Tuning a minibinder against a Helicobacter acetyl transferase

Target acetyl transferase sequence: MKSPKQIIIWGGMGQAKVLHQLIRQTNFGQVCAVFDNNPNITPPLQNIPLYYGLDSYKDFIQTTHDKSNYMGIVAVASGHRGKDRIAFLEIFQKDGLHTPNLIHKQATILSPIHHSMQEYGIQILANSMIGVEVQLGKGVIVNSLANIEHECIIGNGVHIAPSATLCGGVKVGDYSFIGANAVVLPHLVIGKNVIVGAGSVVTKNIPDNSIVYGNPARIKPSS

Starting binder sequence: GPSPEEIAEDLKQLQDPEMQEILIDLGKNPDSPPDLVQNVIDWLEEYLPDDPKAKEILDLLRNR

Every structure and binding outcome here comes from computational prediction, not from measurement.

Q: What do Asn39Thr and Asp42Met do in the binder's third helix?

A: They are expected to reduce affinity, so the starting binder remains the parent sequence, the one each new design builds on and is compared with. Both positions keep their target partners, the Asn209 backbone and Pro221. The binder's Trp43, however, loses a hydrogen bond to the target's Tyr213, which may contribute.

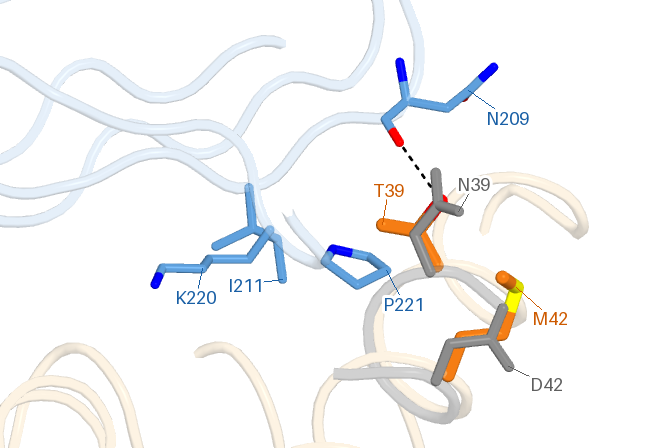
Asn39Thr and Asp42Met near the target's Asn209 and Pro221, with old side chains gray, new ones orange and target residues blue. Only one of the repeated predictions is pictured each time, with dashes for its possible hydrogen bonds; the text counts only contacts that most of the models share.

Q: How about Lys12Ala in the first helix with Leu26Ile in the second?

A: The modelled interaction gets stronger, and both are kept. Position 12 makes no lasting contact either way, and Ile26 rests against the target's His80 as leucine did. The binder's Ser32 and Gln13 gain hydrogen bonds to His80 and the target's Ala198 backbone, so the benefit may be indirect.

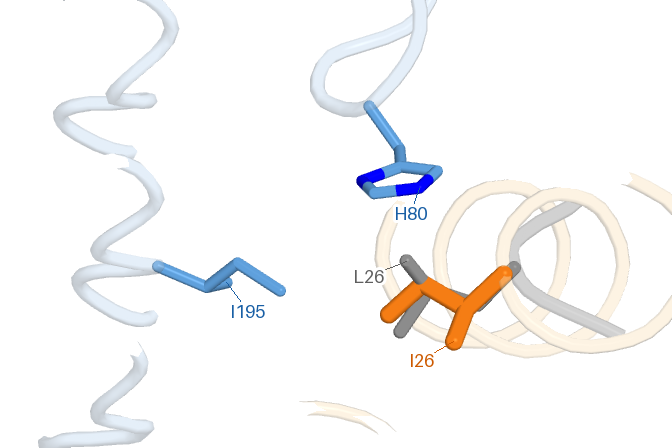
Leu26Ile beside the target's His80 and Ile195.

Q: What happens with Asp16Glu, in the loop after the first helix?

A: The predicted effect is negative, and Asp16 stays. Aspartate grazes the target's Ala198, while the longer glutamate finds no consistent partner. The binder's Gln13 loses its bond to Ala198 and Met19 leaves the target's Ile195, suggesting that the loop influences how its neighbours sit.

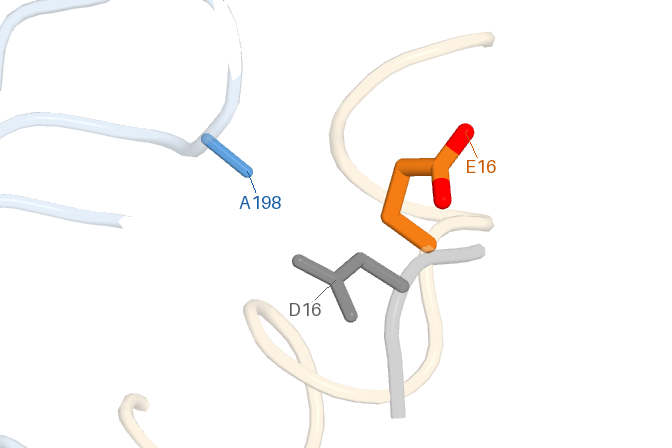
Asp16Glu near the target's Ala198.

Q: How does the binder take Asp10Ile, Ile22Leu and Asp25Leu?

A: They are predicted to destabilize the complex severely, and are dropped. No reliable binding arrangement emerges. In the parent sequence, Asp10 bonds to the target's Tyr213 and Lys220, Asp25 bonds to its Ser78, and Ile22 fits against its Gly79, Phe177 and Ile195. Lost polar bonds or a reshaped hydrophobic contact could each be responsible.

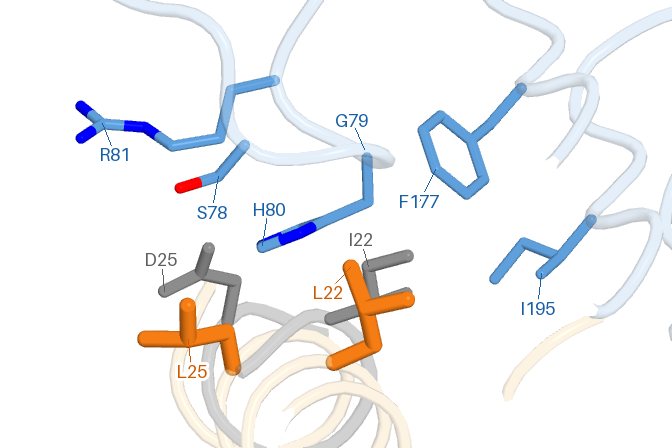
Ile22Leu and Asp25Leu among the target's Ser78, His80, Phe177 and Ile195.

Q: What does Tyr47Glu do in the third helix?

A: This substitution is expected to enhance affinity and joins the parent sequence. Like tyrosine, glutamate touches the target's Pro221 and hydrogen-bonds to Ser222, now through that residue's backbone. The binder's Glu46 also reaches Pro221. A flexible acid plausibly suits this stretch, with the target's positive Lys220 nearby.

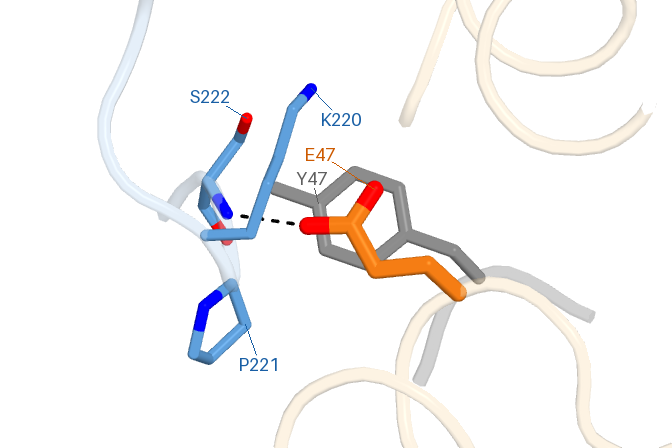
Tyr47Glu beside the target's Lys220, Pro221 and Ser222.

Q: What about Glu18Arg, Glu21Trp and Asp35Asn?

A: The modelled interaction gets much weaker, and none is retained. In the second helix, Arg18 gives up glutamate's contact with the target's Phe177, and Trp21 loses the one with Ser78. Asn35 still meets the target's Asn209. The two bulkier residues seem the likelier culprits, though neither is tested alone.

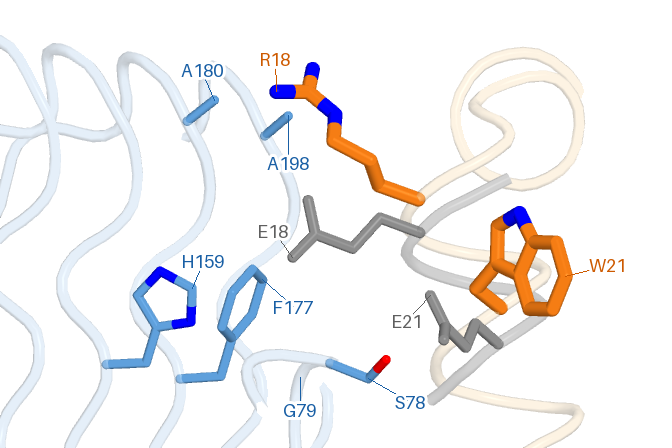
Glu18Arg and Glu21Trp near the target's Ser78, Phe177 and Ala198.

Q: What follows from Asp10Gln, Asn39Ser and Glu47Tyr?

A: The predicted effect is strongly negative, so the parent sequence stands. The binder can no longer be placed with confidence. The design reverses the gain at position 47, removes the charge pairing Asp10 with the target's Lys220, and shortens the side chain that bonds to its Asn209 backbone. Their shares of the loss cannot be separated.

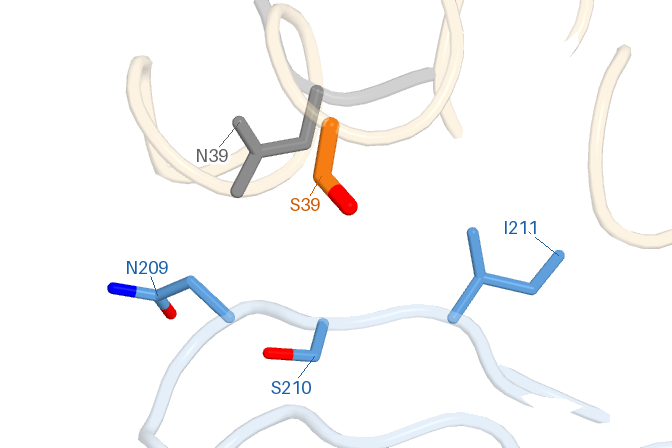
Asn39Ser beside the target's Asn209, Ser210 and Ile211.

Q: How do Gln13Ala and Asn29Asp fare?

A: The pair is predicted to be helpful and is carried forward. Ala13 gives up the target's Gly197 and Ala198 but stays against Tyr213, where the binder's Ala12 joins it. In the loop after the second helix, Asn29 only brushed the target's Asp84, whereas Asp29 hydrogen-bonds to His80. The binder's Glu9 also gains a salt bridge to the target's Lys220. A closer first helix or the new loop bond could explain the gain.

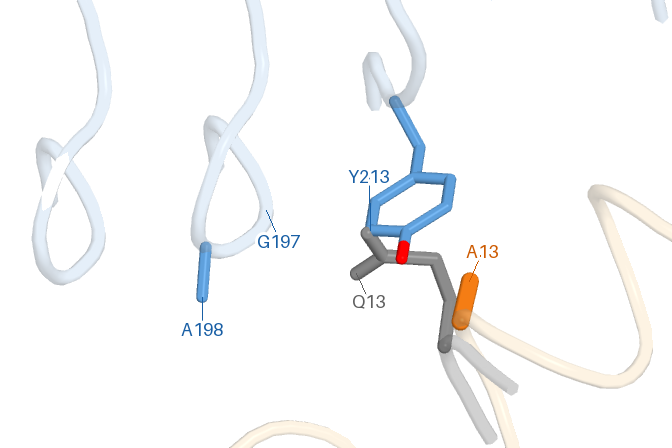
Gln13Ala near the target's Gly197, Ala198 and Tyr213.

Q: And Ile26Leu, Asp35His and Asp42Met?

A: This design is expected to reduce affinity and is set aside. The three positions still touch the target's His80, Asn209 and Pro221, respectively. But the binder's Ser32 loses its hydrogen bond to His80, and Asp25 its bond to the target's Ser78. The Ser32 bond first appeared in the design that introduced Ile26, hinting that isoleucine helps position it.

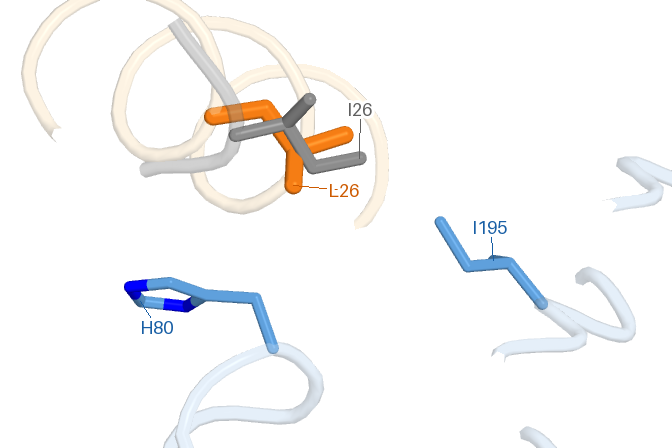
Ile26Leu next to the target's His80 and Ile195.

Q: What does Asp25Tyr do on its own?

A: It is predicted to be harmless but no improvement, so Asp25 remains. Tyrosine trades the hydrogen bond to the target's Ser78 for one to Asp84 and lies against His80 and Arg81. The binder's Asp29 and Ser32 lose their bonds to His80, so gains and losses appear to cancel.

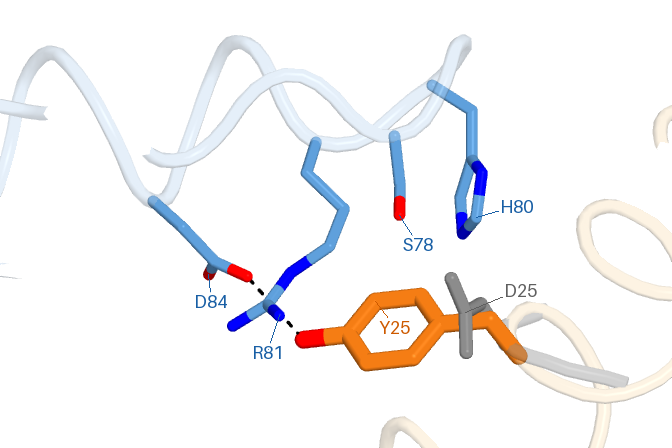
Asp25Tyr among the target's Ser78, His80, Arg81 and Asp84.

Q: What comes of Glu21Asn with Trp43Thr?

A: The modelled interaction becomes far weaker, and both are discarded. Position 21 had only marginal contact to lose. Trp43, though, spans the target's Ile211, Lys220 and Pro221 from the third helix, while threonine reaches only Tyr213. The binder's Glu9 also loses its salt bridge to Lys220. Removing the broad indole ring is the likelier cause.

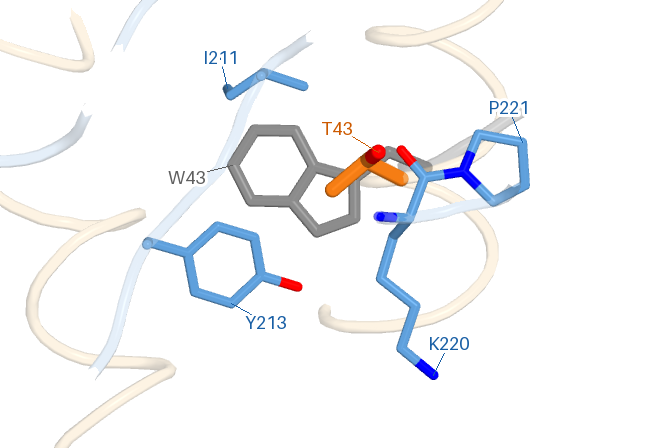
Trp43Thr near the target's Ile211, Tyr213, Lys220 and Pro221.

Q: How about Asp35Glu and Asp42Lys?

A: Predicted affinity is essentially unchanged, and the pair is not adopted. Glu35 adds a hydrogen bond to the target's Asn209, and Lys42 touches Pro221 as aspartate did. Meanwhile the binder's Glu46 leaves Pro221 and Glu47 loses a bond to the target's Ser222, perhaps offsetting the gain.

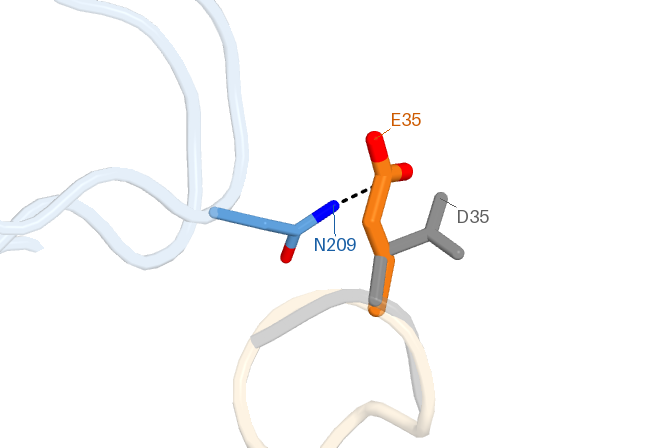
Asp35Glu beside the target's Asn209.

Q: What is the effect of Glu6Ser and Met19Leu?

A: They are predicted to be harmful and are left behind. In the first helix, Ser6 exchanges a salt bridge with the target's Arg218 for a hydrogen bond to Ser222. In the second, Met19 lay against the target's Ile195 and Ile211, but leucine only skims Ile195. Either the lost charge or the shorter reach could matter.

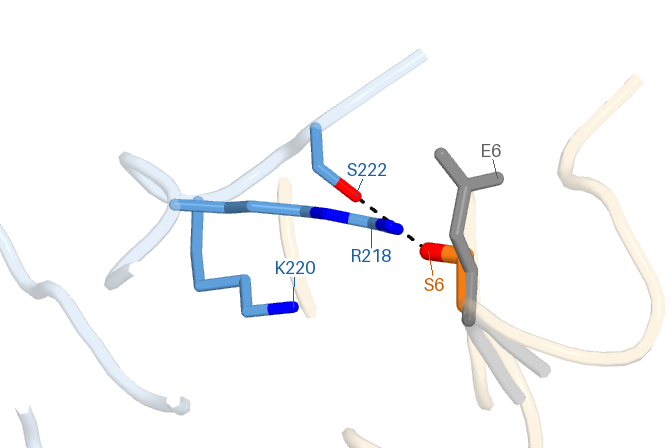
Glu6Ser near the target's Arg218, Lys220 and Ser222.

Q: What happens with Asp10Ser, Val40Ala and Asp42Lys?

A: They are predicted to stabilize the complex, and all three enter the parent sequence. Ser10 replaces a salt bridge to the target's Lys220 with a hydrogen bond, while the binder's Glu47 gains a salt bridge to that lysine. Ala40 has less contact with the target's Ile211 than valine had, and Lys42 stays on Pro221. Rearranged pairing around Lys220 may help, but no single substitution can take the credit.

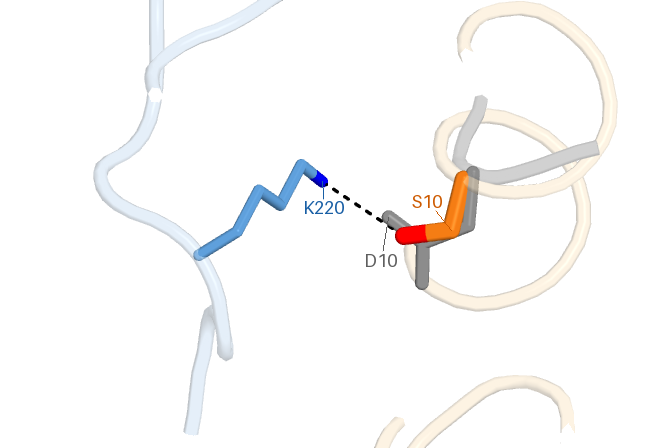
Asp10Ser beside the target's Lys220.

Q: What do Asp25Phe, Leu36Ala and Ala40Gly bring?

A: They are expected to reduce affinity sharply and are not kept. Phe25 meets the target's Arg81 but cannot hydrogen-bond through its side chain, and the binder's Asp29 and Ser32 lose their bonds to His80. Ala36 loses leucine's contact with the target's Ile211, and glycine may loosen the third helix. Since tyrosine was tolerated at 25, an aromatic ring alone is an unlikely explanation.

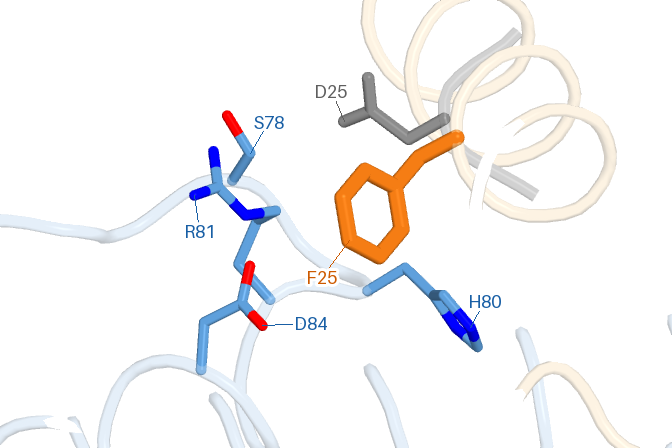
Asp25Phe among the target's Ser78, His80, Arg81 and Asp84.

Q: How do Ser32Asn and Leu36His fare?

A: The predicted effect is negative and large, so neither stays. Asn32 loses serine's hydrogen bond to the target's His80. His36 bonds to the target's Asn193 backbone but abandons Ile211. Both replacements of Leu36 lose that hydrophobic contact, suggesting it matters, although each comes with other substitutions.

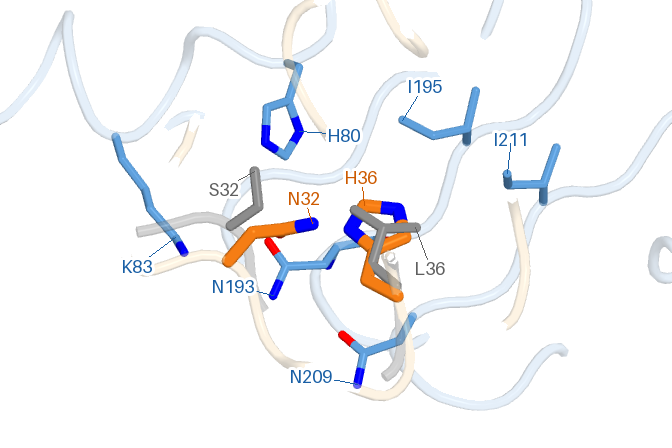
Leu36His and Ser32Asn near the target's His80, Asn193 and Ile211.

Q: What about Ser3Thr, Ala13Asp and Glu47Ala?

A: The modelled interaction weakens greatly, and the parent sequence is retained. Position 3 stays clear of the target. Asp13 gains a salt bridge to the target's Lys220, but the binder's Glu9 and Ala12 leave Tyr213. Ala47 loses all of glutamate's contacts with the target's Lys220, Pro221 and Ser222, probably a substantial cost.

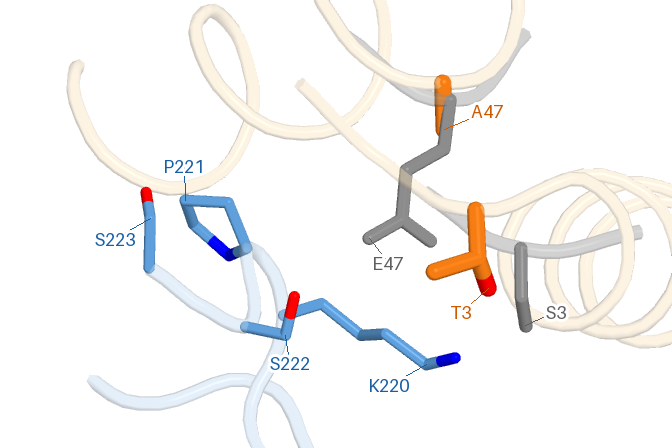
Glu47Ala and Ser3Thr, shown with the target's Lys220, Pro221 and Ser222.

The best design carries Asp10Ser, Lys12Ala, Gln13Ala, Leu26Ile, Asn29Asp, Val40Ala, Asp42Lys and Tyr47Glu. It has a confidently modelled interface and is predicted to bind far better than the start.

Final binder sequence: GPSPEEIAESLAALQDPEMQEILIDIGKDPDSPPDLVQNAIKWLEEELPDDPKAKEILDLLRNR

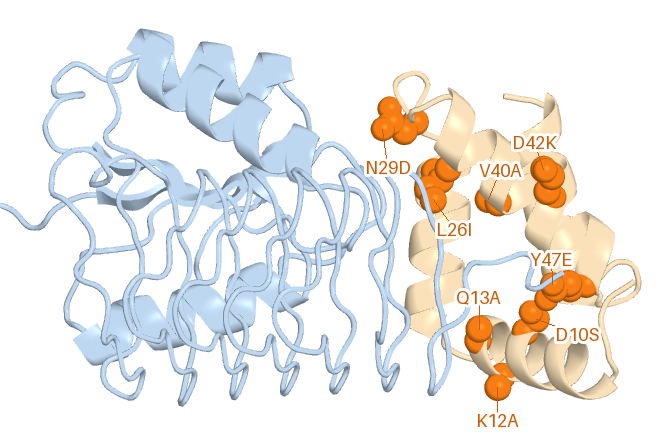
The final complex, with the target pale blue, the binder pale orange and side chains that differ from the start as orange spheres.

For this target, the predictions favor a hydrophobic centre with polar edges. The binder's Met19, Ile22, Leu36 and Trp43 cover the target's Phe177, Ile195, Ile211 and Pro221, while small alanines at 12 and 13 sit against its Tyr213. Glutamates at binder positions 6, 9 and 47 pair with the target's Arg218 and Lys220, supported by Ser10. The target's His80 is best served by Ile26 and hydrogen bonds from Asp29 and Ser32, and its Asn209 backbone by Asn39.

The predictions argue against lengthening the binder's Asp16 and, less directly because the substitutions came in groups, against shrinking Leu36 or Trp43, making position 36 polar, adding bulk at 18 and 21, or removing the acid at 47. Position 25 accepts aspartate or tyrosine, both able to hydrogen-bond. A new bond seems to offer little when it costs existing contacts.